Building a minibinder interface on a YhcH/YjgK/YiaL family protein

We begin with a helical minibinder of 66 residues that has no confidently predicted pose on its target, a YhcH/YjgK/YiaL family protein from Paenibacillus. All structures and binding outcomes here are computational predictions, and none comes from an assay.

The target: MAGDIRRFERDKQVYPAAVRRGLEHLFTGRLSALPAGRYELEGERMYALVQEYVTRPAASLSFESHETYVDIQFIVSGEERIGWTMDGGRLNMIEDRLPGEDIRFYEAAAAGCVSELLLGPGQFAVFFPSELHRPCGYIHEESPVRKIVIKIHLEQFR

The starting binder: NNDTPDEKELKARLRSLGIPYDPNPVRGFRRVMRAAKKASGKRKRKLMKIRKIIKRIIAKRQRAAQ

Predicted structure:
């Protein structure tokens, strides 16, 4: 799912409770000014990654999936293209870092079932386990992006 | 001095163009990108080479942080 934090007050009641709590941390604006790094929000149940990097051609990037945590990927500044697919069975896994890190990587393929999200400042996307996503792509050109990823432990959705 | 080869080359090339070095490579990339858009000819080509070096530094640091 995708949305815009500027709509949070209008939309917050339709989000799952765990997603709403994650979005509330983004809505306060406090995370946006922090140095790049990892920040605990609610212990291991919820944490934030503040990231700065330069977007790259989508063709040079890998799809990834998570097993334990749900992602809220939120653009602070800049813009980003994020690929999305449920067609993980047609993508070759190229790296599995479980259980030490909650991530698997997949070969980028020209599968016909890839959707693209184009995100700008204030916009976010939510990726559940089993959803493959290919972040860090550029929209118009390679450019700086500042992004916050909220990680929500899957058990928070019980 | 613990600069990597890329960081040494970056500093030298920025110095030759009178551009300040930024220890945050993403801010440095932004500065060089803006300068390259306003430049032409030889200056633009030099700025585009610097941009490539900064990209490598950012990519290496992003990989190390994973």
């Amino acid at each position: 799912m995708a949305g815009d934090i500027r709509r949070f007050e209008r939309d917050k009641q339709v989000y799952p409770a765990a997603v709403r709590r994650g979005l509330e941390h983004l809505f306060t604006g406090r995370l946006s000014a922090l140095p790049a790094g990892r920040y605990e929000l609610e212990g291991e149940r919820m944490y934030a990654l503040v990231q700065e990097y330069v977007t790259r051609p989508a063709a040079s990037l890998s799809f990834e999936s998570h097993e334990t945590y749900v992602d809220i990927q939120f653009i602070v500044s800049g813009e980003e293209r994020i690929g999305w697919t449920m067609d993980g069975g047609r993508l070759n896994m190229i790296e599995d870092r479980l259980p030490g890190e909650d991530i698997r990587f997949y070969e980028a393929a020209a599968a016909g079932c890839v959707s693209e999200l184009l995100l700008g400042p204030g916009q976010f996307a939510v990726f559940f386990p089993s959803e493959l996503h290919r972040p860090c792509g550029y929209i118009h050109e390679e450019s700086p992006v500042r992004k916050i990823v909220i990680k929500i432990h899957l058990e928070q959705f019980r | 001095n613990n600069d990597t080869p890329d960081e040494k080359e970056l500093k030298a090339r920025l110095r030759s163009l009178g551009i300040p070095y930024d220890p945050n490579p993403v801010r440095g990339f932004r500065r060089v990108m803006r300068a390259a858009k306003k430049a032409s000819g030889k200056r633009k080509r030099k700025l585009m080479k610097i941009r490539k070096i900064i990209k490598r530094i950012i990519a290496k640091r992003q990989r190390a942080a994973q």

Each trial makes one or two replacements in the parent, meaning the best design so far, and is judged against it.

Trial 1. Given Phe29Asn, in the binder's second helix, the model expects diminished binding. A large aromatic side chain becomes a small polar one, but neither design docks convincingly, so we cannot point to a lost contact.

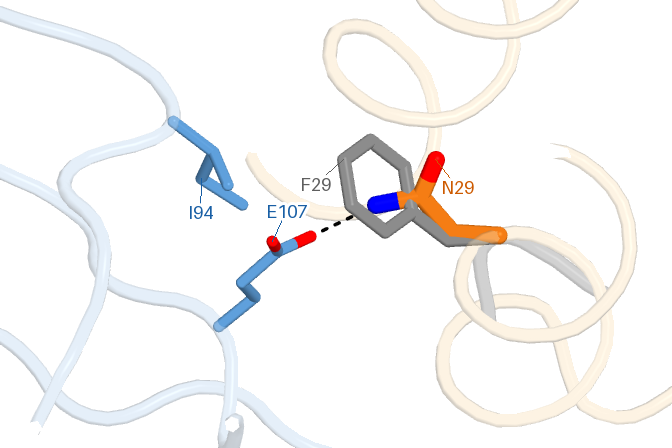
Phe29Asn near target Ile94 and Glu107, with the old binder laid onto the new pose; the old side chain is gray, the new one orange and target residues blue. Throughout, dashed lines are the polar contacts of just the one model drawn; the text counts only contacts that most of the models share.

Trial 2. Predicted affinity after Phe29Ile stands below that of the parent. The pose is still uncertain. Isoleucine keeps this position hydrophobic, so perhaps the size or flat shape of the ring matters too.

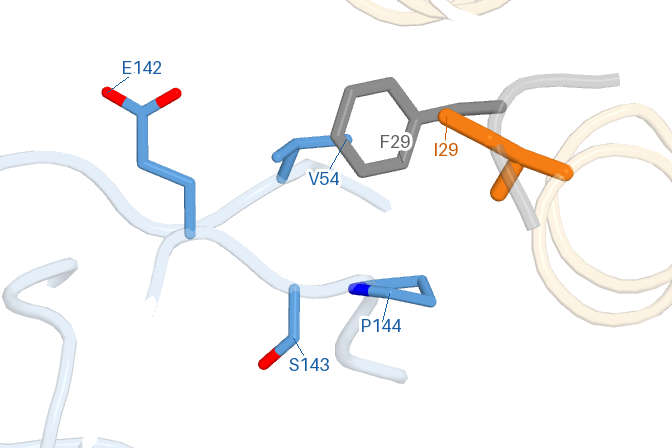
Phe29Ile with target Val54, Glu142, Ser143 and Pro144.

Trial 3. Gln62Ala, in the third helix, is worth a look, because it impairs predicted binding. Alanine suits a helix but gives up glutamine's reach and hydrogen-bonding amide. Without a reliable pose, we cannot say whether either loss is responsible.

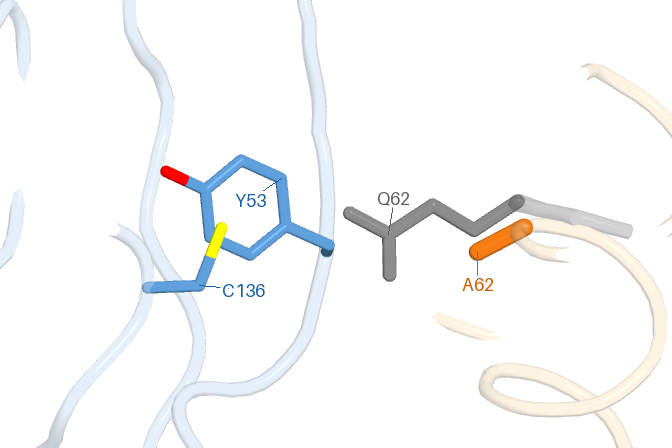
Gln62Ala with target Tyr53 and Cys136.

Trial 4. When introduced together, Lys55Glu in the third helix and Gln66Glu at the binder's tail weaken modelled binding. Both make the binder more negative, but there are no dependable contacts to explain the result.

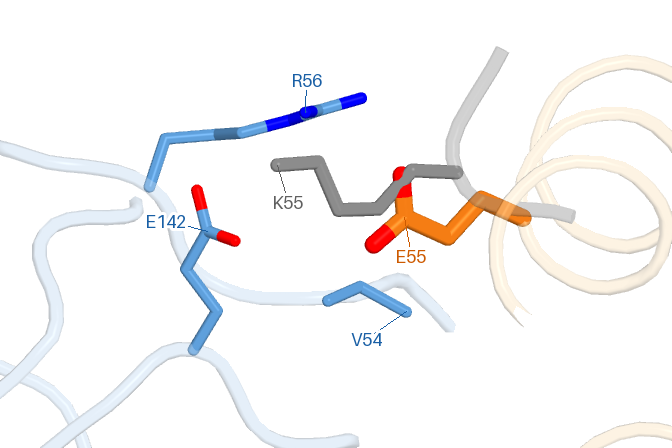
Lys55Glu with target Val54, Arg56 and Glu142.

Trial 5. With Arg30Leu, predicted engagement of the target wanes. The second helix trades a long, charged hydrogen-bond donor for a hydrophobic group, and the binder still finds no settled position. We stay with the starting design.

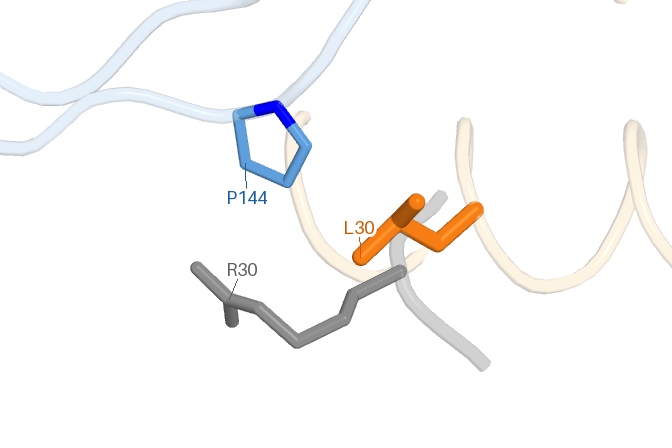
Arg30Leu with target Pro144.

Trial 6. Given Phe29Gln and Lys60Arg, the model expects poorer binding. Docking remains unresolved. The third helix keeps its charge while position 29 loses its ring, which fits the earlier results there, although this pair does not isolate the cause.

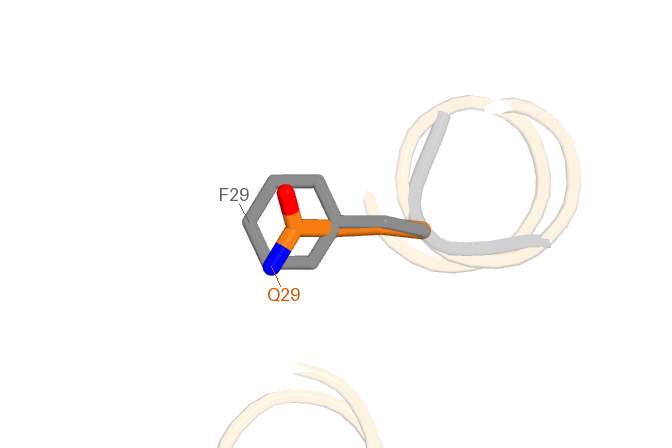
Phe29Gln, with the old binder laid onto the new pose and no target residue close enough to draw.

Trial 7. Predicted affinity after Val26Leu stands far above that of the parent. Now we have a confident pose, with Leu26 of the second helix resting against target Glu52, Pro144 and Arg146. Leucine reaches further than valine, and plausibly anchors the binder on the proline ring and the nonpolar stems of the two charged residues. This variant becomes the parent.

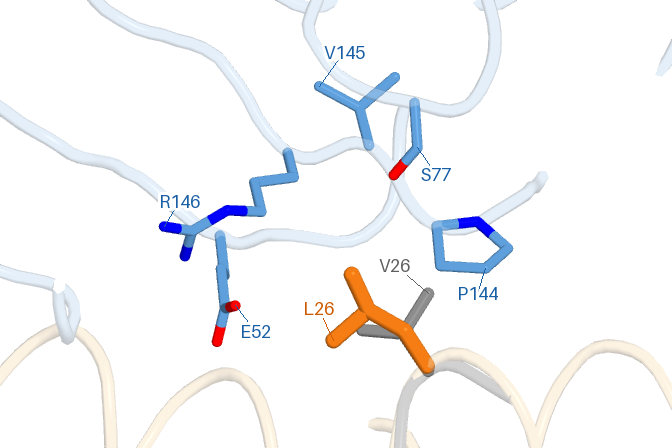
Val26Leu with target Glu52, Ser77, Pro144, Val145 and Arg146, the old binder laid onto the new pose.

Trial 8. Gln62His is worth a look, because it leaves predicted binding about where it was. The parent's Gln62 lies against target Gln51 and hydrogen-bonds to the backbone of target Glu52. Histidine keeps both interactions and also touches target Tyr53. A ring seems to fit here, but the extra contact brings no clear gain, so glutamine stays.

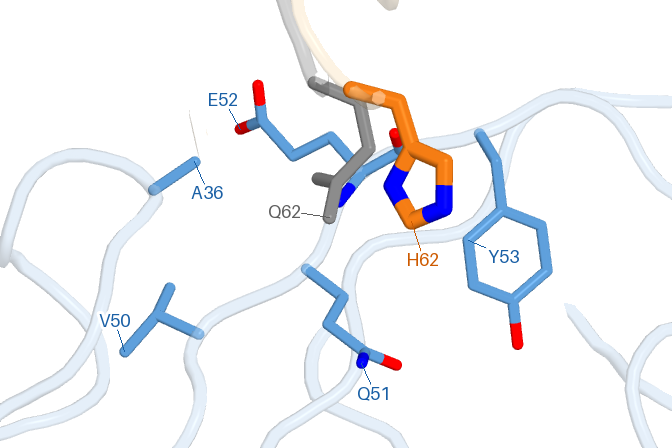
Gln62His with target Ala36, Val50, Gln51, Glu52 and Tyr53.

Trial 9. When introduced into this binder, Arg30Lys and Lys55Met sharply impair modelled binding. The confident pose disappears. In the parent, Arg30 leans on target Pro144 and hydrogen-bonds to its backbone, while Lys55 touches target Val54 and forms a salt bridge with target Glu142. Lysine may not reproduce arginine's reach and bonding geometry, and methionine cannot form a salt bridge. Either could contribute.

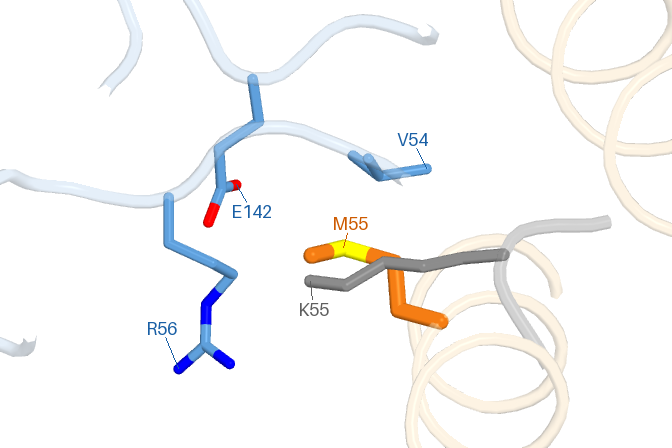
Lys55Met with target Val54, Arg56 and Glu142.

Trial 10. With Gln62Lys and Ala65Thr, predicted engagement falls steeply. Lys62 touches target Tyr53 but gives up target Gln51 and the backbone hydrogen bond. Near the end of the third helix, Thr65 keeps alanine's contact with target Ala36 and adds target Gly37. Elsewhere, the binder's Leu26 loses touch with target Arg146. The losses may outweigh the additions, though we cannot separate the two replacements.

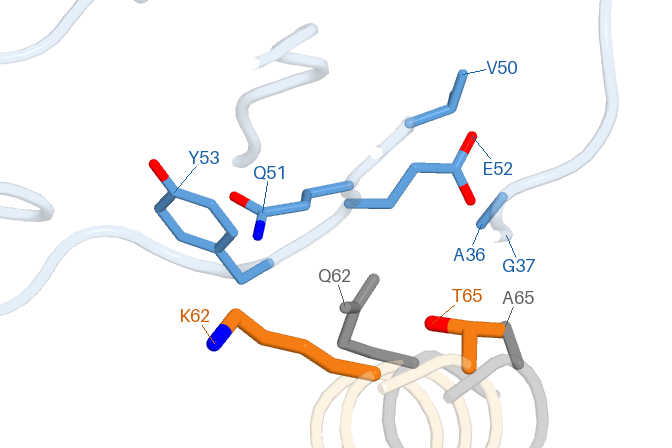
Gln62Lys and Ala65Thr with target Ala36, Gly37, Val50, Gln51, Glu52 and Tyr53.

Trial 11. Given Gln62Tyr and Ala65Leu, the model expects improved binding. Tyr62 also gives up the backbone hydrogen bond, but it lies against both Gln51 and Tyr53 of the target. Leu65 covers target Ala36 and Gly37, whose small size leaves room for a larger partner. Broader packing probably makes up for the lost bond. The credit belongs to the pair, and both are carried forward.

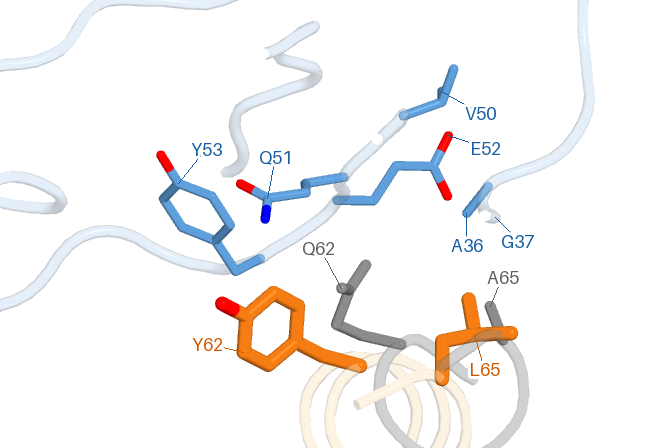
Gln62Tyr and Ala65Leu with target Ala36, Gly37, Val50, Gln51, Glu52 and Tyr53.

Trial 12. Predicted affinity after Leu26Glu and Leu65Met stands far below that of the parent. The binder no longer has a dependable pose. Leu26 had been seated on target Glu52, Pro144 and Arg146, and Leu65 on target Ala36 and Gly37. Putting a charge at position 26 is the more drastic change, but this trial alone cannot assign the cause.

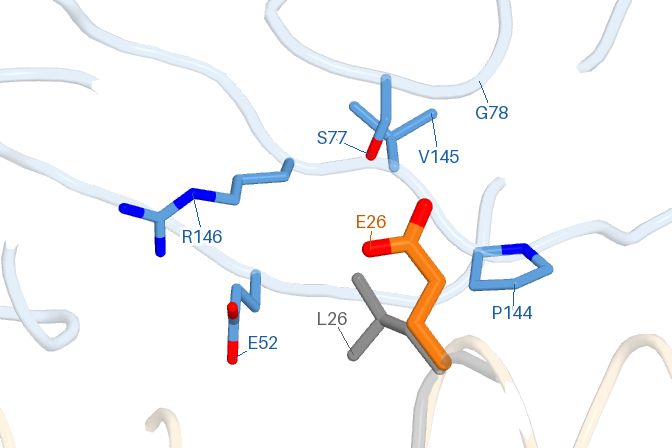
Leu26Glu with target Glu52, Ser77, Gly78, Pro144, Val145 and Arg146, the variant laid onto the earlier design's pose.

Trial 13. Met33Leu with Tyr62Arg is worth a look, because the pair greatly impairs predicted binding. In the second helix, Met33 only grazes target Glu141, whereas Leu33 rests against it. The binder's Arg30 also gains a hydrogen bond to target Ser77. Arg62, however, keeps target Tyr53 and loses target Gln51, as lysine did. A long positive side chain may suit this spot poorly, although neither is tested alone.

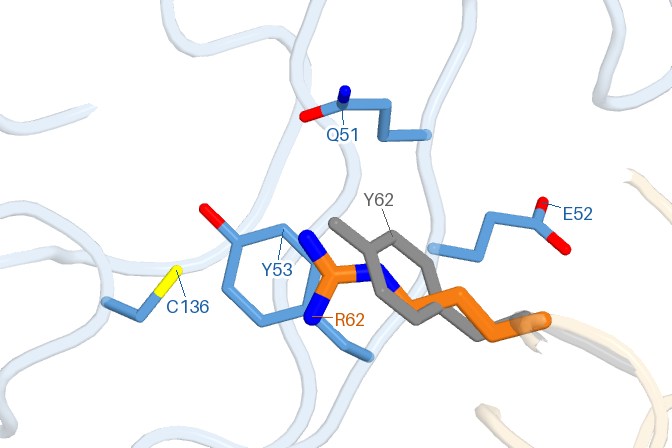
Tyr62Arg with target Gln51, Glu52, Tyr53 and Cys136.

Trial 14. When introduced by itself, Leu26Glu severely weakens modelled binding. The confident pose is lost again, so this replacement is enough to account for trial 12. You might expect glutamate to pair with target Arg146, but it would also sit beside target Glu52 and bring a charge against target Pro144. The patch appears to need a hydrophobic partner.

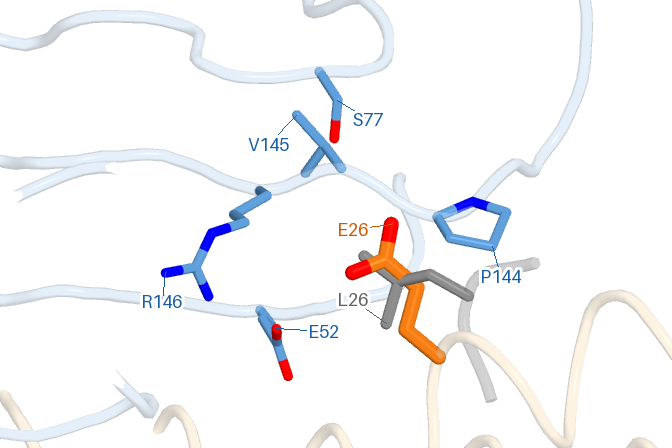
Leu26Glu with target Glu52, Ser77, Pro144, Val145 and Arg146.

Trial 15. With Phe29Trp and Tyr62Met, predicted engagement drops heavily. Phe29 sits on target Val54 and Pro144, and tryptophan keeps both while adding target Ser143. Met62 holds target Gln51 but exchanges target Tyr53 for Glu52. Meanwhile, the binder's Arg30 stops packing against target Pro144, and its Lys37 loses a salt bridge to target Glu141. The larger ring may displace its neighbors on the second helix, or the missing tyrosine may loosen the fit.

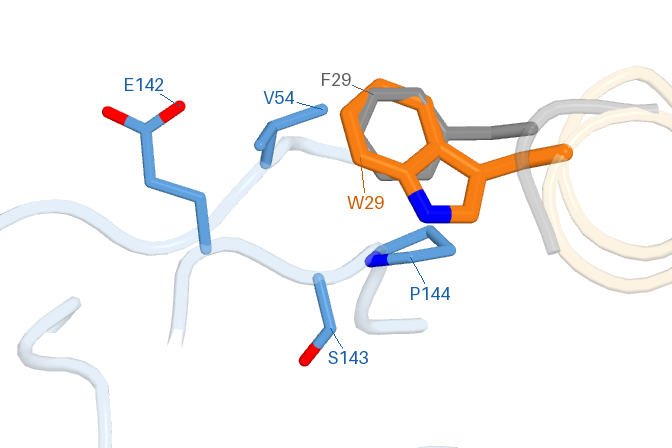
Phe29Trp with target Val54, Glu142, Ser143 and Pro144.

Trial 16. Given Arg30Lys and Leu65Glu, the model expects greatly diminished binding. No reliable pose remains to support Arg30's former grip on target Pro144 or Leu65's on target Ala36 and Gly37. Both variants carrying Lys30 lose the pose, which suggests that positive charge alone is insufficient there. Still, glutamate is an unpromising partner for alanine and glycine, and it may share the blame.

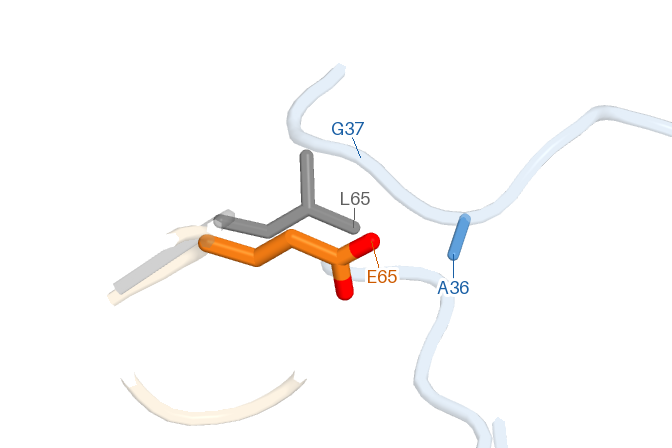
Leu65Glu with target Ala36 and Gly37.

Trial 17. Predicted affinity after Met33Gln and Lys55Asp stands above that of the parent. Where methionine made only glancing contact, Gln33 lies against target Glu141 and hydrogen-bonds both to it and to the backbone of target Glu142. An amide is a natural match for this acidic loop. Asp55 keeps the contact with target Val54 and switches its salt bridge from target Glu142 to Arg56, at the price of a like charge near Glu142. We cannot tell whether Asp55 helps or is merely tolerated, and both replacements enter the parent.

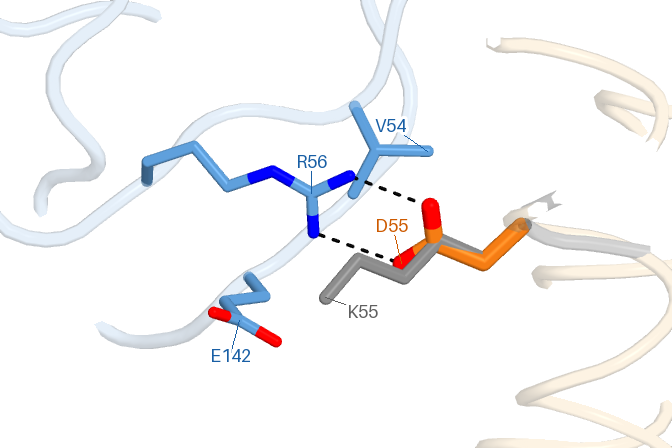
Lys55Asp with target Val54, Arg56 and Glu142.

Trial 18. Arg51Gln with Ile58Tyr, both in the third helix, is worth a look, because it greatly impairs predicted binding. The binder's Arg51 only brushes target Glu142, and glutamine there finds no steady partner. Ile58 spans target Tyr53 and Val54, whereas Tyr58 lies on target Glu52 and Tyr53. The pose shifts, bringing the binder's Tyr62 onto target Cys136 and its Leu65 back onto target Gly37, a contact the parent lacks. The like-charge contact at the binder's Asp55 goes away, but so do the hydrogen bonds from Arg30 to the target Pro144 backbone and from Gln33 to target Glu141. Tyrosine's bulk may be pushing the binder out of register.

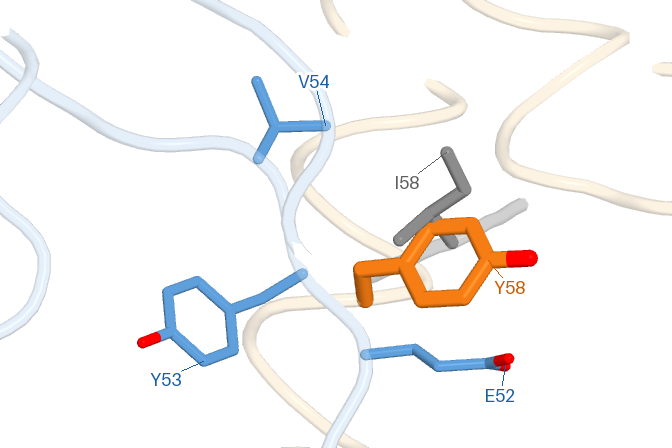
Ile58Tyr with target Glu52, Tyr53 and Val54.

The best design overall is the one from trial 17, carrying Val26Leu, Met33Gln, Lys55Asp, Gln62Tyr and Ala65Leu. It has a confidently modelled interface and is predicted to bind far better than the starting design.

Its sequence: NNDTPDEKELKARLRSLGIPYDPNPLRGFRRVQRAAKKASGKRKRKLMKIRKIIDRIIAKRYRALQ

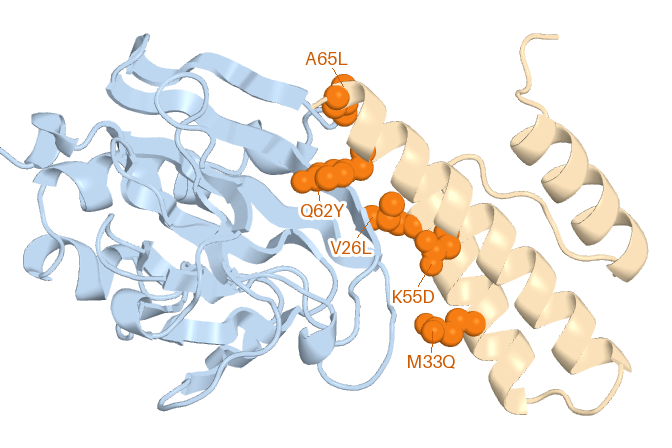
The final complex, with the target pale blue, the binder pale orange and side chains that differ from the start shown as orange spheres.

So what does this target want? On the binder's second helix, the predictions favor a hydrophobic anchor, with Leu26 against target Glu52 and Pro144 and Phe29 against target Val54 and Pro144. Beside these, they favor polar partners: Arg30 for the backbone of target Pro144, Gln33 for target Glu141 and the Glu142 backbone, and Lys37 for a salt bridge to target Glu141.

On the third helix, they favor compact Ile58 over target Tyr53 and Val54, aromatic Tyr62 across target Gln51 and Tyr53, and hydrophobic Leu65 on target Ala36. The binder's Asp55 can pair with target Arg56, though an acid there has no demonstrated advantage of its own.

The predictions argue most clearly against glutamate at binder position 26, and also against smaller side chains at 29 or leucine at 30, although those were tried before the binder had a confident pose. Paired replacements give more tentative warnings against tryptophan at 29, lysine at 30, tyrosine at 58, lysine, arginine or methionine at 62, and glutamate at 65. Above all, the predictions favor keeping both helices seated, since several variants gain a local contact and still fare much worse.